Side-chain replacements in a minibinder designed against EccC3

The target was the FtsK domain of the ESX-3 secretion system protein EccC3 from Mycobacterium tuberculosis.

Target sequence: GEPLMFDLKDEAEGGMGPHGLMIGMTGSGKSQTLMSILLSLLTTHSAERLIVIYADFKGEAGADSFRDFPQVVAVISNMAEKKSLADRFADTLRGEVARREMLLREAGRKVQGSAFNSVLEYENAIAAGHSLPPIPTLFVVADEFTLMLADHPEYAELFDYVARKGRSFRIHILFASQTLDVGKIKDIDKNTAYRIGLKVASPSVSR

Starting minibinder sequence: GLVQILIRNAKGLLEEMKDHPKVAKKLKKLIKEFEKAQKMVDKGEDDTDEYNEGMAKLNKSAIKILKEINKIRAQ

Predicted structure:
């Protein structure tokens, strides 16, 4: 399969929605597809419009090659080898969610006397002439996330929370897994706008 | 699709760099690597070993091009 072109707007604006799911077995081209998607985003977005967190449980993708791009604010690899790295990913994600919540609260109080409920409202205030710093879309790649949750089930509530808040906070997660079993994240099916299924193809003639 | 935007931008930047021959030569070489990898991808069927190898080479060349573009623009 070939990667889909990403539009990071929500469904109401004709976008692909807040989150995506990619399923691919070993040898299915999952790593190459992830890299292609990330390259597409990095080519078309400045760091003022997009920031990226790349998290890989097994460290099998060449994610370190992206570390030097200004949009990439964290690359956390090999979380299977060290619990502290999985904790670091969770803490980074919590911190960014908290930061966005604070920005929306502070700007909303300044502009209208009450917190903004979404990055969209924040952006509307900028368009109306208010002097506010831009809030970039956060794109998170969570590769082999089902293995990470099997090893660290305590983070399931964090991912559920981020999945619910993604539209409001302009946070988009691409969950990548070898399996279709995503039942440990209650809201992922409800908040996933697209799915990418990958197969290992053999060169063969069926005719 | 989106990788075609990268190569279009790189070729435009190559024209802008006519007065900097060492930079232009490096960027031209990277564009050639990308185009060779693209031909390999075009020959492969989806999800075959040839297609996946071509995609890996295409992604590596695209990373090099994007890094070089960023380096030039920072100057």
């Amino acid at each position: 399969g070939e990667p889909l072109m990403f539009d990071l707007k929500d469904e109401a604006e004709g976008g692909m929605g807040p989150h995506g799911l990619m399923i691919g077995m070993t040898g299915s081209g999952k790593s190459q597809t992830l890299m292609s998607i990330l390259l597409s985003l990095l080519t078309t977005h400045s760091a003022e419009r997009l920031i990226v967190i790349y998290a890989d449980f097994k460290g099998e993708a060449g994610a370190d090659s992206f570390r030097d791009f200004p949009q990439v604010v964290a690359v956390i690899s090999n979380m299977a080898e060290k619990k502290s790295l999985a904790d670091r990913f969770a803490d980074t994600l919590r911190g960014e969610v908290a930061r966005r919540e604070m920005l929306l609260r502070e700007a909303g109080r300044k502009v209208q006397g009450s917190a903004f409920n979404s990055v969209l409202e924040y952006e509307n205030a900028i368009a109306a002439g208010h002097s506010l710093p831009p809030i970039p879309t956060l794109f998170v790649v969570a590769d082999e996330f089902t293995l990470m949750l099997a090893d660290h089930p305590e983070y399931a509530e964090l991912f559920d929370y981020v999945a619910r808040k993604g539209r409001s906070f302009r946070i988009h997660i691409l969950f990548a897994s070898q399996t279709l079993d995503v039942g440990k994240i209650k809201d992922i099916d409800k908040n996933t706008a697209y799915r990418i299924g990958l197969k290992v193809a053999s060169p063969s003639v069926s005719r | 699709g989106l990788v075609q935007i990268l190569i279009r931008n790189a070729k435009g930047l190559l024209e802008e760099m006519k007065d900097h021959p060492k930079v232009a030569k490096k960027l031209k070489k990277l564009i050639k690597e990308f185009e060779k990898a693209q031909k390999m991808v075009d020959k492969g069927e989806d999800d075959t070993d040839e297609y996946n190898e071509g995609m890996a080479k295409l992604n590596k060349s695209a990373i090099k091009i994007l890094k070089e573009i960023n380096k030039i623009r920072a100057q």

Every structure was computed, and every binding outcome was inferred from those structures rather than measured.

The binder variant Asn52Leu + Asn59Ser + Ile63Asn was predicted to bind worse than the starting design, which remained the parent sequence. In the binder's third helix, Asn59 had hydrogen-bonded to target Gln32 and Ser36, Ile63 had rested against target Leu39, Phe66 and Phe69, and Asn52 had grazed a target loop. The variant could not be placed reliably. Shortening a hydrogen-bonding side chain or making a hydrophobic one polar may have been costly, but the effects were not separated.

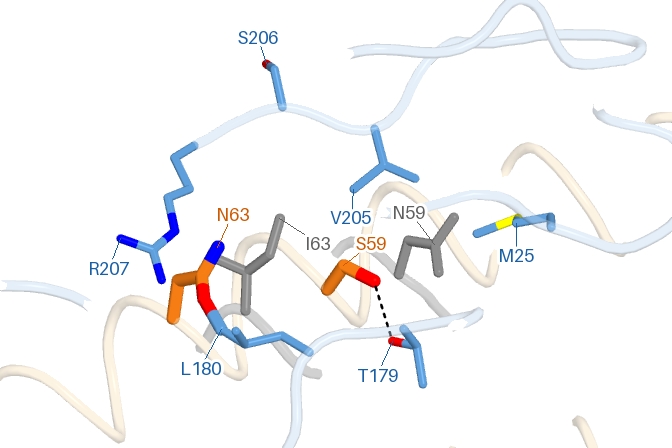
Asn59Ser + Ile63Asn, with the parent overlaid on the new pose, showing old side chains in gray, new ones in orange and target residues, including Met25, Leu180 and Val205, in blue. In every panel, a dashed line is a polar contact in that particular model; the text follows the consensus of the predictions, so the two can differ.

Ala62Gly was predicted to improve binding greatly and was carried forward. Alanine, in the third helix, had pressed against target Leu39, which glycine scarcely reached. The binder shifted, bringing its Leu2 and Leu66 onto that leucine and its Ala56 onto target Gln32, while its Asn59 lost contact with the leucine. Although glycine usually destabilizes helices, removing the methyl group may have let the surrounding residues settle into a better fit.

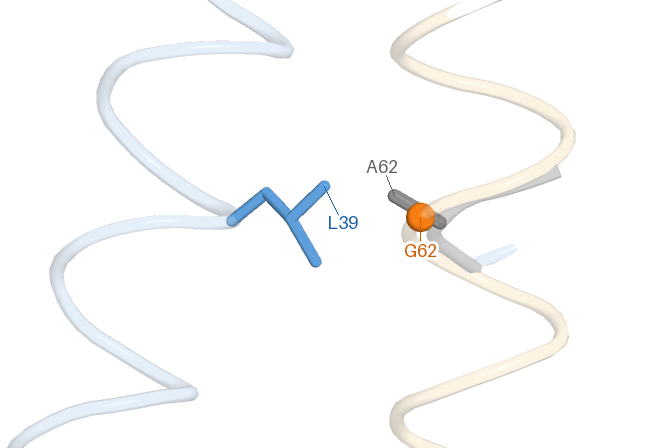
Ala62Gly beside target Leu39.

Asp46Glu left predicted binding essentially unchanged and was not retained. Both acidic residues hydrogen-bonded from a binder loop to the backbone of target Gly1, and the longer glutamate also leaned against it. Binder Leu2 and Leu6 adjusted their contacts without evident net benefit.

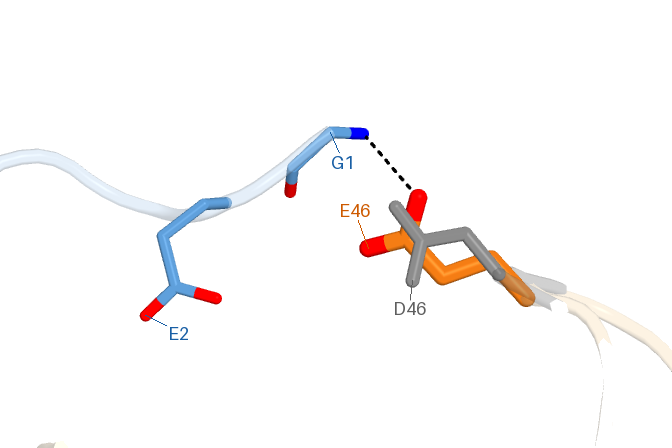
Asp46Glu with target Gly1 and Glu2.

Ile5Pro + Asp46Glu was predicted to bind better and became the parent sequence. Proline kept isoleucine's contact with target Thr44, while Glu46 lost its position's hydrogen bond and lay near the like-charged target Glu2. Binder Leu2 traded target Leu39 for Ile37 and gained a backbone hydrogen bond to target Ser40, and binder Val3 took up the Leu39 contact. Since Asp46Glu alone had been neutral, proline was the likelier cause. Its rigid ring suits the beginning of a helix and may have helped position the preceding loop.

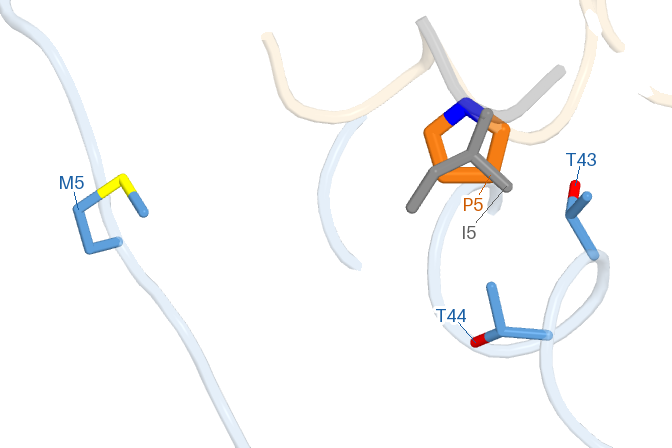
Ile5Pro with target Met5, Thr43 and Thr44.

Lys67Met was predicted to impair binding severely and was discarded. In the parent sequence, this third-helix lysine formed a salt bridge with target Asp68 and lay against target Phe69. Methionine offered similar length without the charge, but no dependable pose emerged, so the size of the penalty could not be attributed to the missing salt bridge.

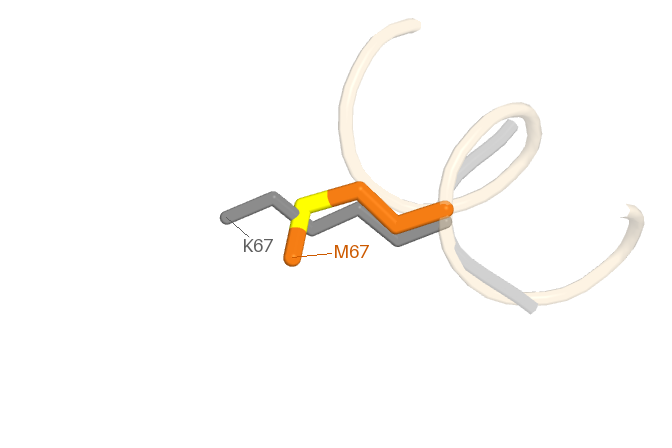
Lys67Met, with the parent overlaid on the new pose and no target residue near enough to be drawn.

With Pro5Arg + Glu46Asp, the design was predicted to bind worse, and the parent sequence stood. Arginine still contacted target Thr44. Binder Asp46 brushed target Ala201, and its neighbor Asp47 gained hydrogen bonds to the backbone of target Ala201 and Ser202. However, binder Leu2 lost its contacts with target Ser36 and Ile37 and its hydrogen bond to Ser40. This was consistent with proline organizing the binder's N-terminus, although both positions had changed.

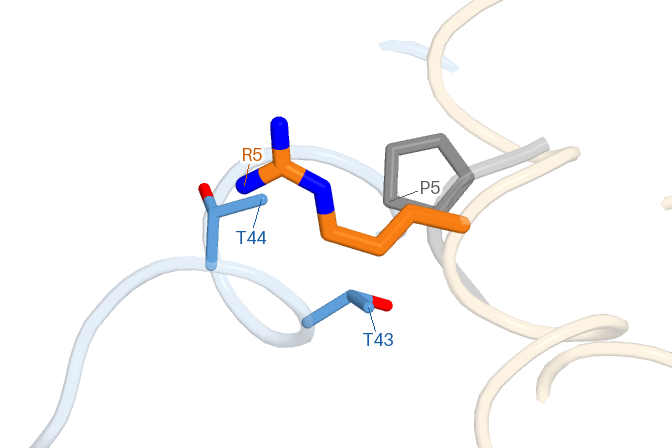
Pro5Arg with target Thr43 and Thr44.

The combination Pro5Thr + Asp47Tyr + Ala56Tyr was predicted to bind far worse and was dropped. Binder Pro5 had contacted target Thr44, Asp47 had skimmed target Gly27, Ser28 and Lys199, and Ala56 had just reached target Gln32. The bulky tyrosines may have crowded these margins, or losing proline may have loosened the N-terminus, but the variant's placement was too uncertain to tell.

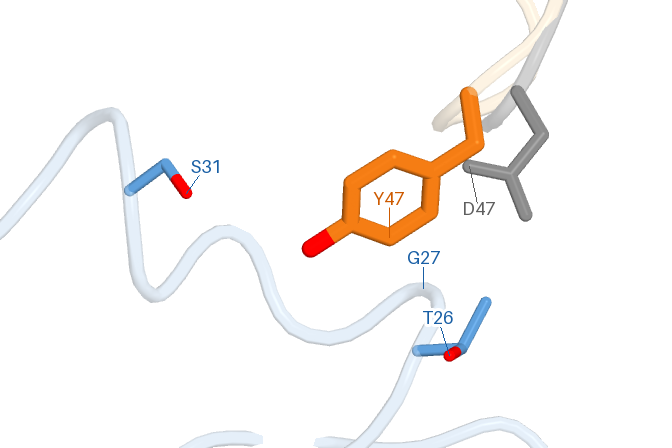
Asp47Tyr near target Thr26, Gly27 and Ser31, with the parent overlaid on the new pose.

Leu2His + Asn59Leu + Ile63Phe was predicted to impair binding greatly and was not kept. Binder Leu2 had nestled against target Leu4, Ser36 and Ile37, Asn59 had hydrogen-bonded to target Gln32 and Ser36, and Ile63 had met target Phe66 and Phe69. The replacements respectively added polarity, removed a hydrogen-bonding amide and added bulk. Any of these could have contributed, and there was no trustworthy pose to distinguish them.

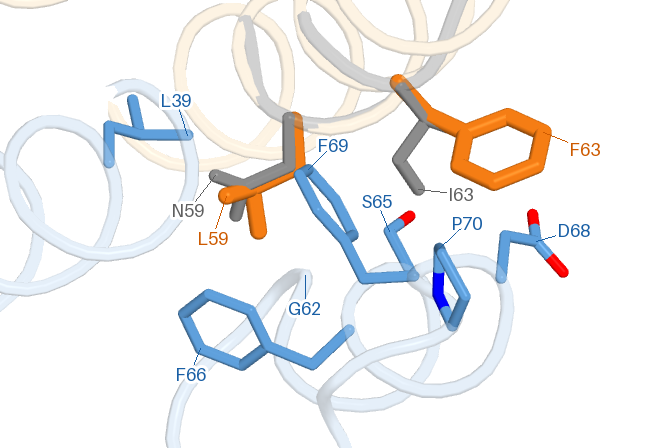
Asn59Leu + Ile63Phe near target Leu39, Phe66 and Phe69, with the parent overlaid on the new pose.

Together, Val3Leu + Lys32Ser + Lys71Arg were predicted to improve binding, and all three entered the parent sequence. Binder Leu3 kept valine's contact with target Leu39 and extended to Ser40. Binder Ile63 also gained contact with target Leu39, as did binder Asp47 with target Lys199. Positions 32 and 71 had no persistent target contact before or after. Leucine's longer reach was therefore a plausible explanation, though it was not tested alone.

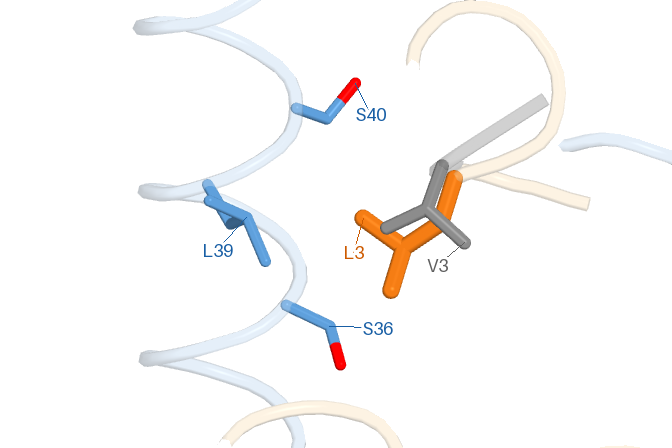
Val3Leu with target Ser36, Leu39 and Ser40.

Leu3Thr + Asp49Glu + Asn52Phe was predicted to bind worse and was set aside. The smaller, polar threonine lost leucine's contacts with target Leu39 and Ser40, and binder Ile63 also parted from Leu39. Phenylalanine lay along the target loop from Gly27 to Gly29 but gave up asparagine's hydrogen bond to the Gly27 backbone. Binder position 49 stayed out of regular contact. New packing, including that of binder Glu46 and Tyr51 against target Val200, apparently did not offset the losses.

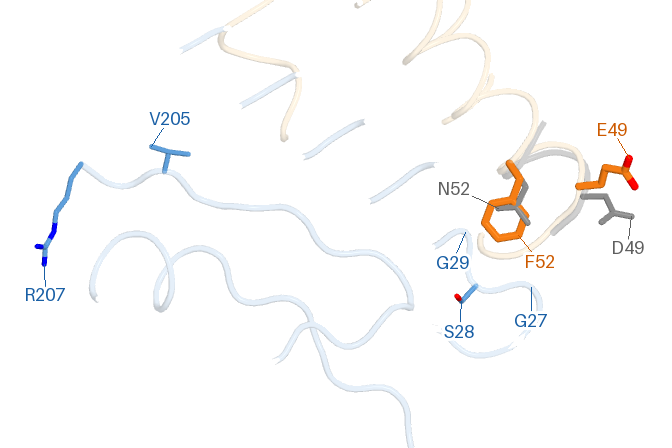
Asp49Glu + Asn52Phe with target Gly27, Ser28, Gly29, Val205 and Arg207.

The pair Asp49Glu + Ile63Ala was predicted to impair binding, leaving the parent sequence in place. Isoleucine had spanned target Leu39, Ser65, Phe66 and Phe69, whereas alanine reached only Phe69. Binder Leu3, Pro5 and Leu6 also lost contacts. With position 49 again making no lasting contact, poorer coverage of the hydrophobic patch seemed the likelier cause.

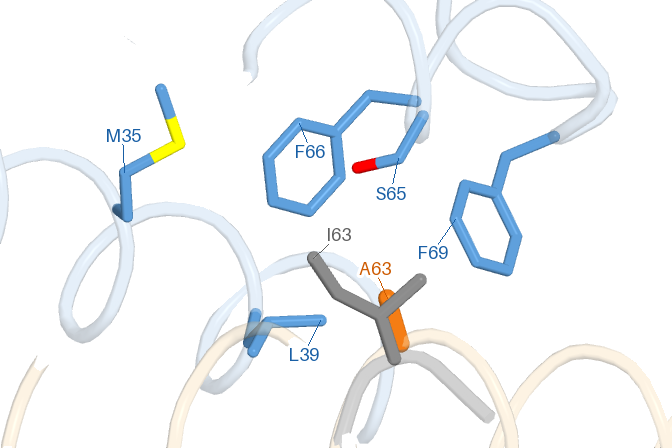
Ile63Ala with target Met35, Leu39, Ser65, Phe66 and Phe69.

The Lys67Gln variant was predicted to bind about as well as the parent sequence and was not adopted. Glutamine stayed against target Phe69 but lost the salt bridge to target Asp68 and the hydrogen bond to the Ser65 backbone. Elsewhere, binder Leu2 reached target Phe6, and binder Glu46 hydrogen-bonded to target Gly1. The positive charge thus appeared dispensable, and the earlier methionine result remained unexplained.

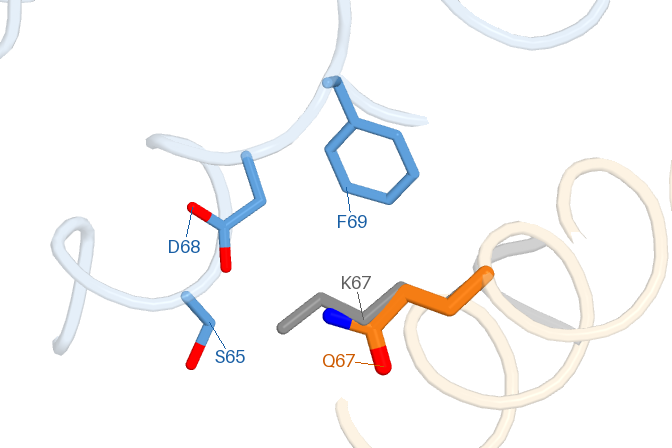
Lys67Gln with target Ser65, Asp68 and Phe69.

With Leu3Val + Asn9Gln, the binder was predicted to bind worse, and neither replacement was retained. Valine touched target Leu39 but no longer Ser40, while glutamine, in the first helix, turned a glancing contact with target Thr43 into a hydrogen bond to its backbone. Binder Ile63 lost target Leu39, and binder Lys67 lost its salt bridge. The result again suggested a preference for leucine at position 3, without isolating it.

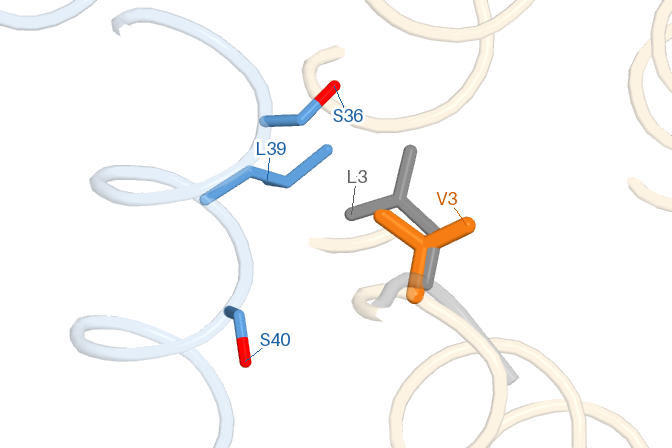
Leu3Val with target Ser36, Leu39 and Ser40.

Leu3Ile + Asp49Glu + Asn59Leu was predicted to impair binding sharply and was rejected. No reliable pose was obtained. Binder Leu3 had contacted target Leu39 and Ser40, while Asn59 had hydrogen-bonded to target Ser36 and to both the backbone and side chain of Gln32. A leucine side chain could not supply those bonds, a likely cost, though altered branching at position 3 may also have mattered.

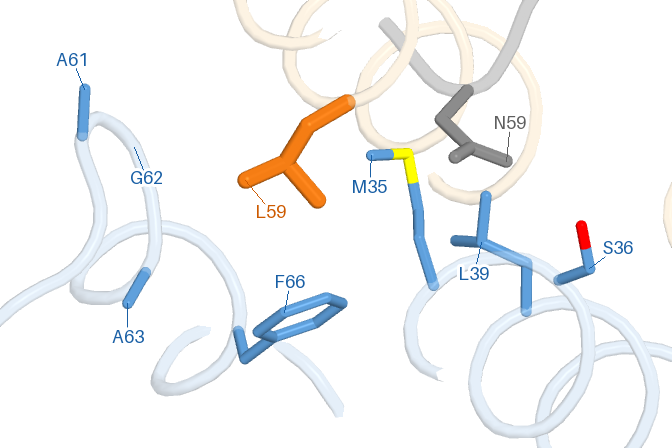
Asn59Leu with target residues including Met35, Ser36, Leu39 and Phe66.

Ile63Val + Lys67Leu was predicted to bind slightly worse, so the parent sequence was kept. Valine preserved the contacts with target Leu39, Phe66 and Phe69 but not Ser65. Leucine lay against target Asp68 and Phe69 without lysine's polar interactions, and binder Asp47 gained a salt bridge to target Lys199. Retaining most of the hydrophobic packing may have limited the penalty.

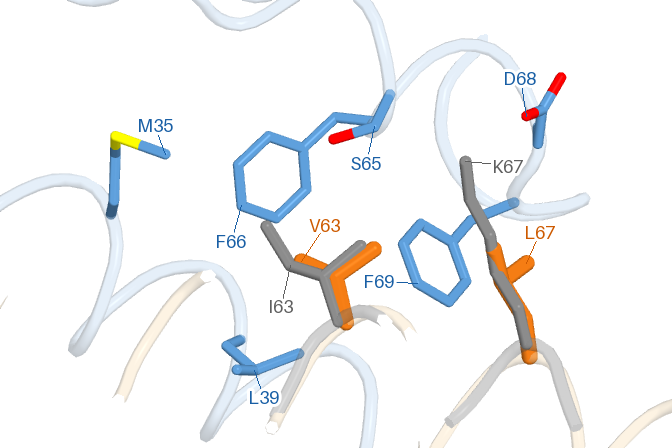
Ile63Val + Lys67Leu with target Met35, Leu39, Ser65, Phe66, Asp68 and Phe69.

The best design overall carried Val3Leu + Ile5Pro + Lys32Ser + Asp46Glu + Ala62Gly + Lys71Arg. Its interface was modelled with confidence, and it was predicted to bind far better than the starting design.

Final minibinder sequence: GLLQPLIRNAKGLLEEMKDHPKVAKKLKKLISEFEKAQKMVDKGEEDTDEYNEGMAKLNKSGIKILKEINRIRAQ

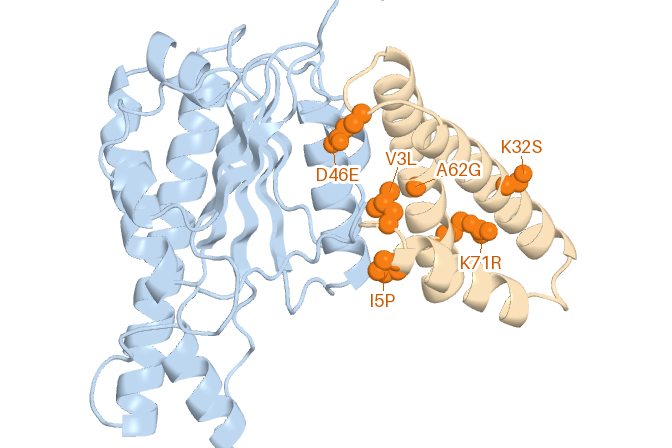
The whole final complex, with the target in pale blue, the binder in pale orange and side chains that differ from the start as orange spheres.

The predictions favored a binder that covered the target surface around Leu39, Phe66 and Phe69 with aliphatic side chains, supplied by Leu3, Leu6, Ile63 and Leu66, with Leu2 alongside at target Ser36, Ile37 and Ser40. Glycine at binder position 62, facing target Leu39, gave the clearest single gain, while support for proline at position 5 and leucine at position 3 came from combined replacements. Beside this patch, the models favored the amide of binder Asn59, hydrogen-bonded to target Gln32 and Ser36. Binder position 67 accepted lysine or glutamine against target Phe69, but methionine was strongly disfavored. With less certainty, because the changes came in groups, the predictions also argued against replacing Asn59, placing small or polar residues at positions 3 and 63, and introducing aromatic bulk at positions 47, 52, 56 or 63.